# Side-chain substitutions in a nanobody against sulfhydryl light chain

The target was sulfhydryl light chain from Ostreidae, possibly a single domain of it: MSSSNTNPFGEQTYQLKDDMAADFSEAFEMYAKGRGFIHQDILKELLELVEQPMPEDEIKDIIETMCKGSSRLDLEAFLQIMTHKMRSTDPIEQLRDAFKEIDADGSGSIDRSELKEMMMSMMSNDYTEEEIDAMIDKADLDGDGEIDFEEFVAMMNDANP

The starting binder was this nanobody, numbered sequentially along its chain: QVQLQESGGGLVQPGGSLRLSCAASGSTISGANVGWYRQAPGKQREPVAISDSFGLTSYAEPVKGRFTISRDNAQNKVYLQMNSLKPEDTAVYYCWLLNFRRFLLSWGQGTQVTVSS

Computed backbone of the complex, before any changes:
Amino acid sequence: MSSSNTNPFGEQTYQLKDDMAADFSEAFEMYAKGRGFIHQDILKELLELVEQPMPEDEIKDIIETMCKGSSRLDLEAFLQIMTHKMRSTDPIEQLRDAFKEIDADGSGSIDRSELKEMMMSMMSNDYTEEEIDAMIDKADLDGDGEIDFEEFVAMMNDANP
Amino acid sequence: QVQLQESGGGLVQPGGSLRLSCAASGSTISGANVGWYRQAPGKQREPVAISDSFGLTSYAEPVKGRFTISRDNAQNKVYLQMNSLKPEDTAVYYCWLLNFRRFLLSWGQGTQVTVSS
């Protein structure tokens, strides 16, 4: 219930752009110098290099959480930190990013059946299929089987009326 | 069902400090992204700060270095420590909660912060 590899909203609710990820990887390698890791003491300096400074207490918490107290960080851990750091502070923009992941063709709407499949995969431990159908029915006001972004946001608000 | 209630707003002089609190009920903040946004009279709302489900924080540029968001998962509360307040910080401050796995977005009722001599 806590984690799922198939959650479309999980690790991919915000994804670094390819050029940004490449820039962060290059900065990491400047300090790792081919070793595949950096020492945790270097993280503050690396964050400053990429213009994303972080308070010392937050760095300590990240080391405990993502590195399990290890003195070393690999590239994957660093990129995961940057992914979370670069996400929008605006919750509506976070929802827009998630919507774009589902609406891969950029049509501006999501097929009802695709949305239901995603919701069943993500939420079935918390909601029955009947409850999920009701949420989608409420959002699909014209019954055409398409959900636009505003309806998507309203569904999330209405799921907790 | 899920409700967020802000408190701690008020009138403060420039350079002063306030600590906002947001109490969540009906859902845990553990595993959720939580944050603050604000809206000044005649302006569009703007984001202020986020504490994500991993505990990582981020801030909007106007408040970096002056504001600190924190959370207490055990007490189900979110806080915003606001230091070095400026008249431009005058706004209604709202907390919010976003949990993707529970398909849940919730907003608070707002608390007024006024920075004025």

Every structure and binding outcome described here was computed, not measured.

## Round 1: W96H and F100L

The substitutions were W96H and F100L, both in CDR3. The binder's predicted hold on the target became far looser. Its Trp96 had rested on the target's Pro91, and its Phe100 on Phe9, Thr13, Gln94 and Leu95. The variant could not be placed reliably. Smaller side chains may have covered these surfaces too poorly, but neither substitution could be blamed individually. The starting design remained the template.

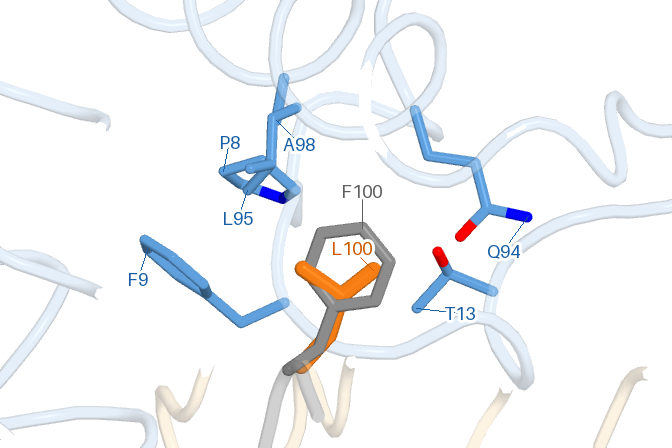
F100L near the target's Phe9, Thr13, Gln94 and Leu95, with the old side chain gray, the new one orange and target residues blue. In every panel, a dashed line is a polar contact in that particular model; the text counts only contacts that most of the models share.

## Round 2: D52N and R101S

A variant with D52N in CDR2 and R101S in CDR3 was predicted to associate far less readily than the template. The binder's Asp52 had formed a salt bridge with the target's Arg87 and a hydrogen bond with His84, while its Arg101 only grazed the target. Asparagine cannot form that salt bridge, a possible cost, but no dependable pose emerged to test the idea. Both substitutions were dropped.

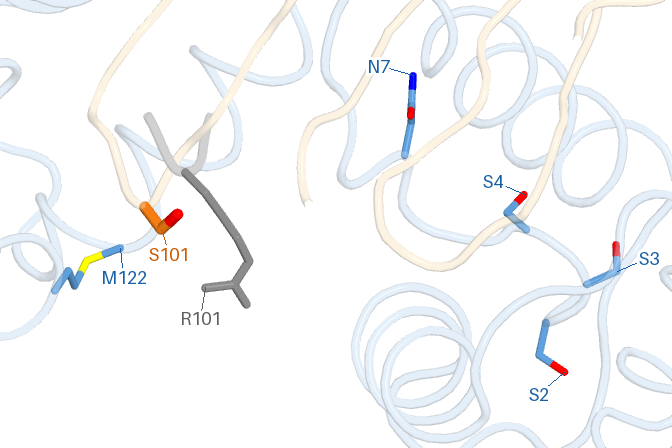
R101S near the target's Ser2, Ser3, Ser4, Asn7 and Met122.

## Round 3: L56F

Here L56F, in CDR2, raised predicted binding. The binder's Leu56 had lain against the target's Ile62 and His84, with a backbone hydrogen bond to Arg87. Phenylalanine gave up that bond but kept both packing partners and added Met54 and Ile81. In this pose, the broader ring probably covered more of a largely nonpolar patch. The variant became the template.

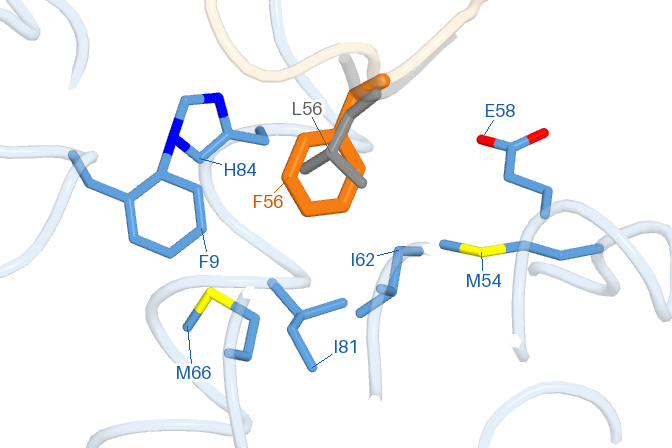
L56F among the target's Met54, Ile62, Ile81 and His84.

## Round 4: F56S and T57I

The next change paired F56S with T57I in CDR2. The predicted hold grew tighter, and the variant became the template.

The binder shifted on the target. Its Ser56 touched the target's Met54 and hydrogen-bonded to Lys85 and the backbone of Pro53. Its Ile57, replacing a threonine bonded to the target's Glu58, packed against Pro53, paired backbone to backbone with it, and bonded through its main chain to Lys85. The binder's Ser58 also reached Lys85. This network apparently outweighed the loss of Asp52's salt bridge to the target's Arg87, though the credit belonged to the pair.

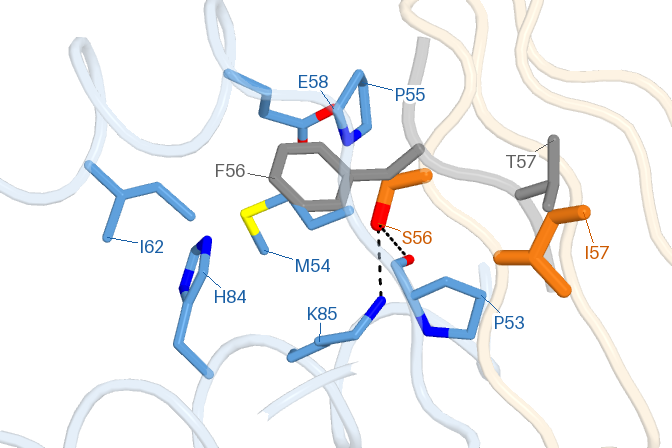
F56S and T57I beside the target's Pro53, Met54, Glu58 and Lys85.

## Round 5: I57F

The I57F variant, altered in CDR2, was expected to associate much less readily than the template. Unlike isoleucine, which engaged the target's Pro53 and Lys85, Phe57 found no lasting partner. The binder's Ser56 also lost the target's Pro53 and Met54. The rigid ring probably could not sit where the neighboring backbone bonds required, so hydrophobicity alone seemed insufficient. Ile57 was retained.

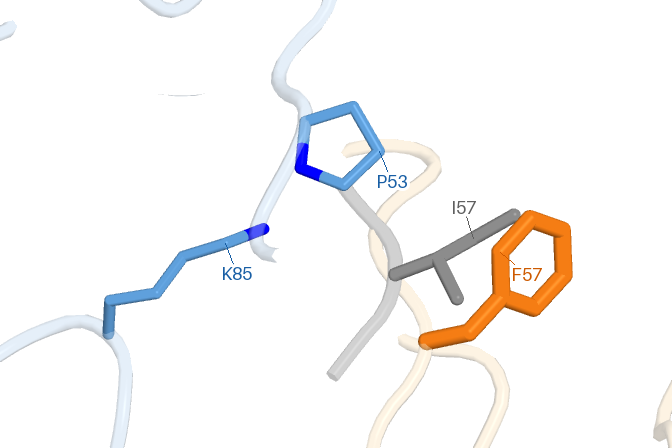
I57F near the target's Pro53 and Lys85.

## Round 6: R101P

In CDR3, R101P sharply lowered predicted binding. Both arginine and proline merely brushed the target around Met122 and Met123, so direct contacts explained little. The pose moved, however, and the binder's Ser56 lost its bond to the target's Pro53. Proline restricts the backbone and lacks an amide hydrogen, so it may have distorted the loop. The template stayed unchanged.

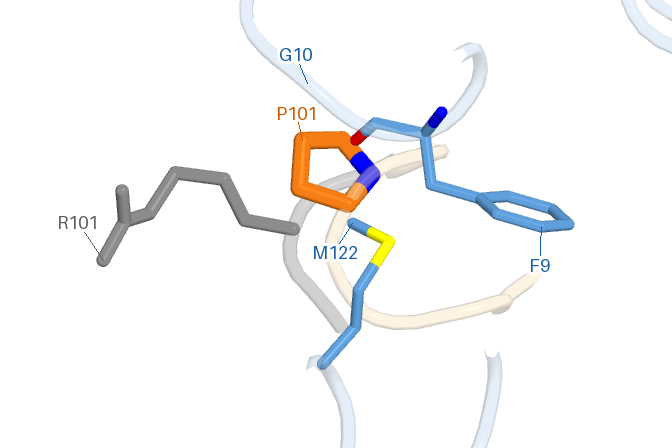
R101P near the target's Phe9, Gly10 and Met122, with the old binder laid onto the new pose.

## Round 7: S56F and S58H

The substitutions S56F and S58H both fell in CDR2. The modelled hold became far looser. The binder's Phe56 packed on the target's Ile62, Met66 and His84, and its His58 lay against Lys85 and bonded to that residue's backbone. The pose shifted, and the binder's Ile57 lost its pairing with the target's Pro53. Phenylalanine had helped in round 3, so its value probably depended on its neighbors, although His58 may have caused the decline. Neither was kept.

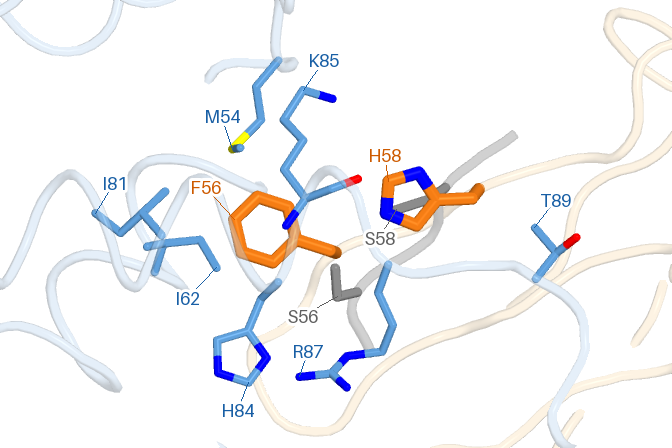
S56F and S58H near the target's Ile62, His84 and Lys85.

## Round 8: N33E, S56I and R101S

Combining N33E in CDR1, S56I in CDR2 and R101S in CDR3 gave a variant predicted to associate far less readily. The binder's Glu33 kept a hydrogen bond to the target's Gln94 and added a salt bridge to Arg87, while its Ser101 remained peripheral. Its Ile56 traded serine's hydrogen bonds for packing on the target's Ile62, His84 and Lys85. The pose moved and the pairing with the target's Pro53 broke again, a loss the added charge attraction apparently could not offset. All three were discarded.

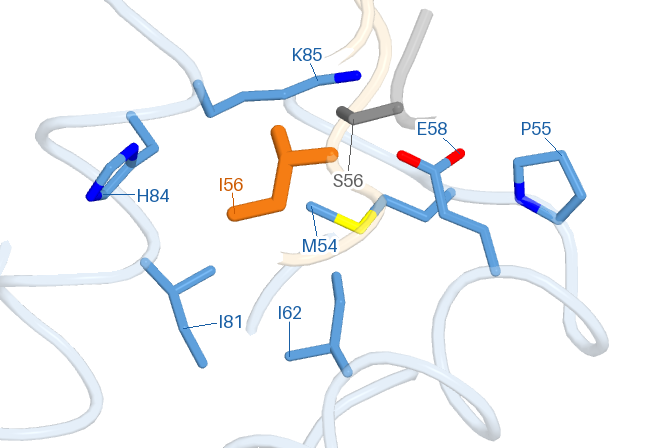
S56I near the target's Met54, Ile62, His84 and Lys85.

## Round 9: F54Y and L105R

Together, F54Y in CDR2 and L105R in CDR3 greatly lowered predicted binding. The binder's Phe54 had leaned on the target's Glu58, while its Leu105 packed against Met156 and shared a backbone hydrogen bond with it. The variant had no trustworthy pose. A charge beside a nonpolar methionine was a plausible liability, but tyrosine's part could not be separated. The template stood.

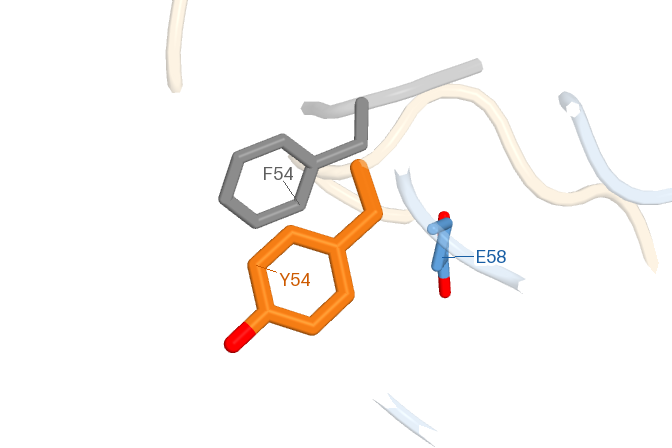
F54Y near the target's Glu58, with the variant laid onto the earlier design's pose.

## Round 10: I50D and I57R

The change was I50D with I57R, both in CDR2. The predicted hold was neither appreciably tighter nor looser. In a shifted pose, the binder's Asp50 exchanged packing on the target's Ser88 and Thr89 for a salt bridge to Arg87 and a hydrogen bond to Gln94. Its Arg57 left the target's Pro53 and formed salt bridges with Asp57 and Asp61. Complementary charges seemed to replace the lost contacts without surpassing them, and the template was retained.

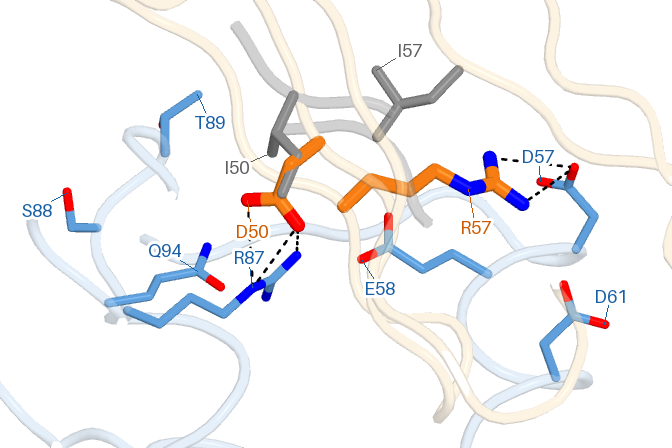
I57R and I50D near the target's Asp57, Asp61, Arg87 and Gln94.

## Round 11: I50E and R102K

With I50E in CDR2 and R102K in CDR3, the binder was expected to associate much less readily. Its Glu50 touched the target's Thr89 and bonded to Gln94, but lacked aspartate's salt bridge to Arg87. Its Lys102 formed a salt bridge with the target's Asp126, where arginine had made a backbone bond to Tyr127. The binder's Ile57 also lost its pairing with the target's Pro53, perhaps with too little compensation. Neither substitution was adopted.

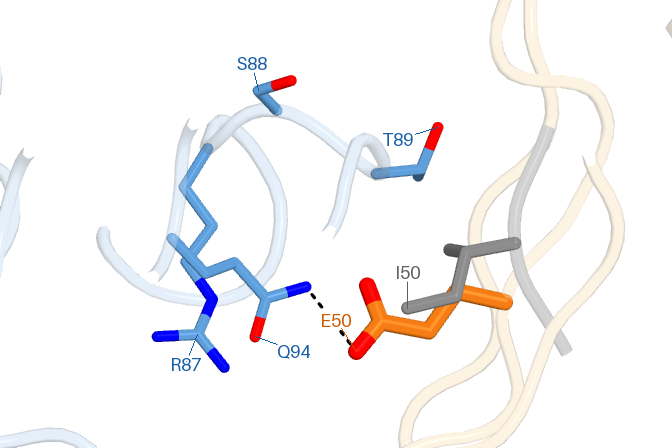
I50E beside the target's Arg87, Ser88, Thr89 and Gln94.

## Round 12: D52E, F54R and L98I

Here D52E and F54R in CDR2, with L98I in CDR3, raised predicted binding, and the variant became the template. The binder's Glu52, like aspartate, sat near the like charge of the target's Glu58. Its Arg54 kept phenylalanine's packing on Glu58 and added a salt bridge to Asp61. Its Ile98 retained leucine's partners, the target's Pro91, Gln94 and Leu95.

Nearby, the binder's Phe100 gained the target's Met156 and its Leu105 gained Leu95, although its Ser56 lost Pro53 and Met54. Closer CDR3 packing or better charge matching could each have contributed.

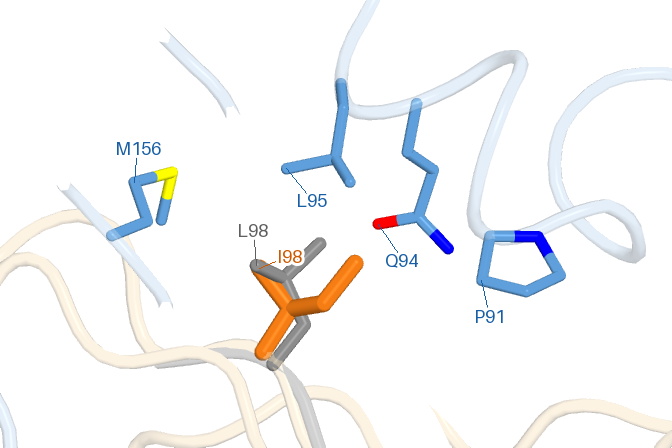
L98I against the target's Pro91, Gln94, Leu95 and Met156.

## Round 13: R101L

The substitution was R101L in CDR3. The modelled hold was essentially unchanged. Leucine, like arginine, only skimmed the target's Met122, Met123 and Asp126, suggesting that a positive charge there contributed little. The template kept Arg101.

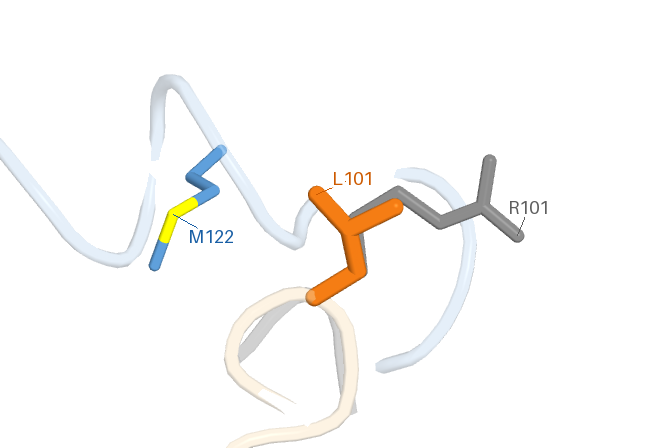
R101L near the target's Met122.

## Round 14: R54K, R101F and F103M

A variant carrying R54K in CDR2 and R101F and F103M in CDR3 was predicted to associate about as readily as the template. The binder's Lys54 lost the salt bridge to the target's Asp61, while its Phe101 settled on Met122. Its Met103 kept the target's Met119, Met123, Phe152 and Met156, exchanging Met135 and Met155 for Met118. A flexible nonpolar chain seemed acceptable in this methionine-rich pocket, though gains and losses may have cancelled. Nothing was carried forward.

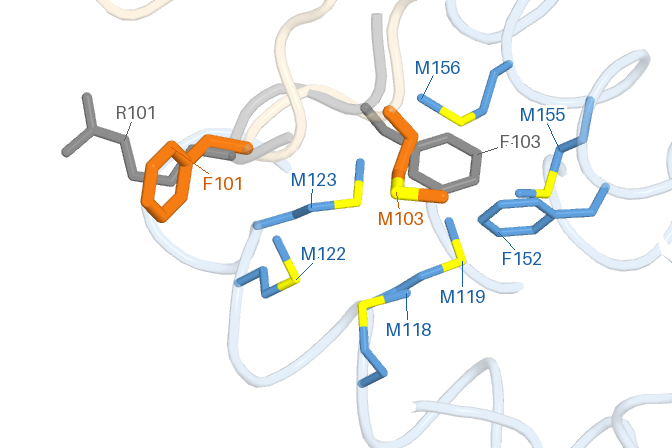
F103M and R101F among the target's Met118, Met119, Met122, Met123, Phe152 and Met156.

## Round 15: Y59V

At the end of CDR2, Y59V kept predicted binding steady. The binder's Tyr59 had bonded to the target's Gln52 through its backbone, and valine did the same, which probably made the ring dispensable. A new backbone bond from the binder's Gly65 to the target's Glu51 brought no evident benefit. Tyr59 stayed.

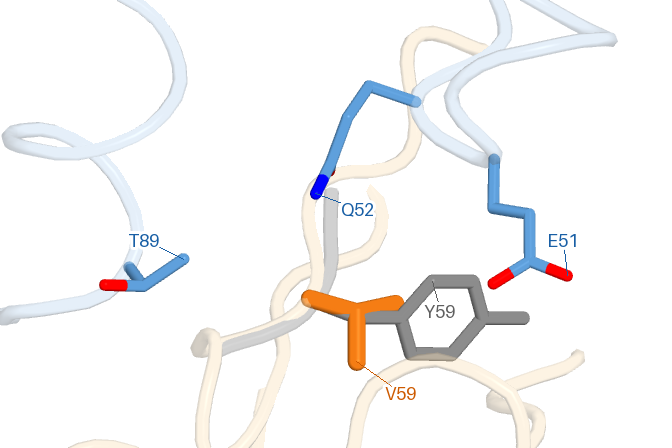
Y59V near the target's Glu51, Gln52 and Thr89.

## Round 16: E52D, R54L and G55F

The change comprised E52D, R54L and G55F, all in CDR2. The predicted hold became far looser. The binder's Leu54 lay on the target's His84, away from arginine's partners Glu58 and Asp61, while its Asp52 and Phe55 made only glancing contact. Its Lys64 lost a bond to the backbone of the target's Val50. Glycine allows turns that other residues resist, so replacing it may have reshaped the loop, but this was not tested alone. The template was kept.

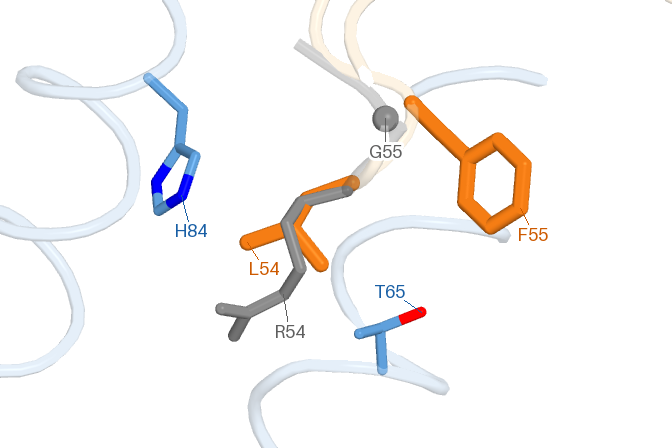
R54L and G55F near the target's Thr65 and His84, with the old binder laid onto the new pose.

## Round 17: R101I

The CDR3 variant R101I was expected to associate about as readily as the template. Isoleucine made the same faint contact as arginine with the target's Met122, Met123 and Asp126. Its tolerance supported the inference that proline's cost arose from backbone geometry. Arg101 was retained.

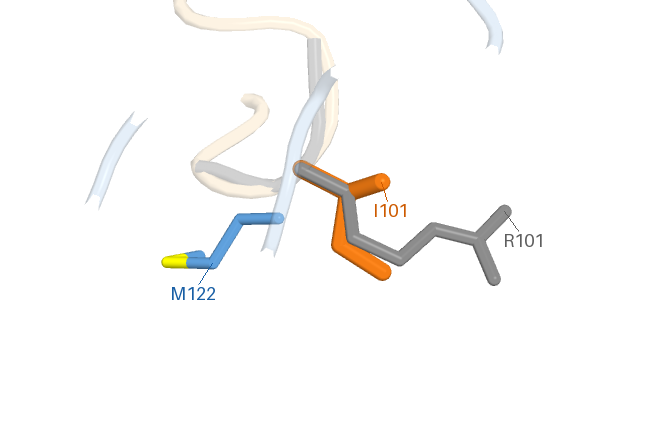
R101I near the target's Met122.

## Round 18: R54G

In CDR2, R54G left predicted binding about level. The binder lost its packing on the target's Glu58 and its salt bridge to Asp61, and glycine merely grazed Pro55. The bridge therefore seemed to contribute little, as is common where water competes for charges, and probably did not explain the gain in round 12. The template was unchanged.

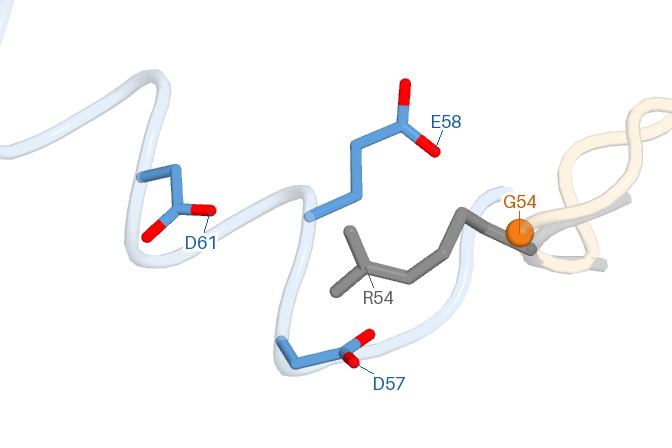
R54G near the target's Asp57, Glu58 and Asp61.

## The resulting design

The best design came from round 12 and differed from the start by D52E, F54R, L56S, T57I and L98I. It was predicted to bind far better than the starting nanobody, with a confidently modelled interface.

Its sequence was: QVQLQESGGGLVQPGGSLRLSCAASGSTISGANVGWYRQAPGKQREPVAISESRGSISYAEPVKGRFTISRDNAQNKVYLQMNSLKPEDTAVYYCWLINFRRFLLSWGQGTQVTVSS

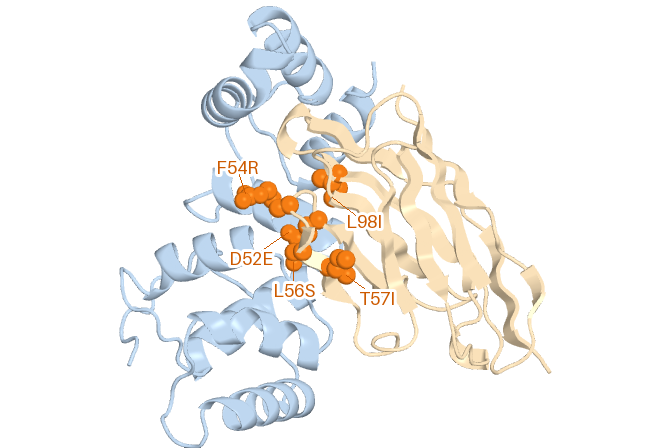
The final complex, with the target pale blue, the binder pale orange and side chains that differ from the start shown as orange spheres.

## What the target wants from a binder

The predictions favored large nonpolar side chains in CDR3. The binder's Trp96 and Ile98, with framework Trp107, covered the target's surface around Pro91. Its Phe100 and Leu105 met the target's Met156, and its Phe103 occupied the methionine-rich pocket, where methionine also appeared acceptable. Variants that shrank positions 96 and 100, or charged position 105, fared poorly, though only combinations were tried.

In CDR2, the predictions favored small polar serines at 56 and 58 flanking Ile57, which engaged the target's Pro53 and Lys85. Isoleucine also suited position 50, against the target's Ser88 and Thr89, although Asp50 with Arg57 offered a comparable charged alternative. Binder positions 54, 59 and 101 allowed some latitude, and extra salt bridges were no dependable route to stronger predicted binding.

The clearest things to avoid were Phe57 and Pro101, each costly on its own. Combinations that added bulk at 55, or at 56 once Ile57 was present, were also disfavored.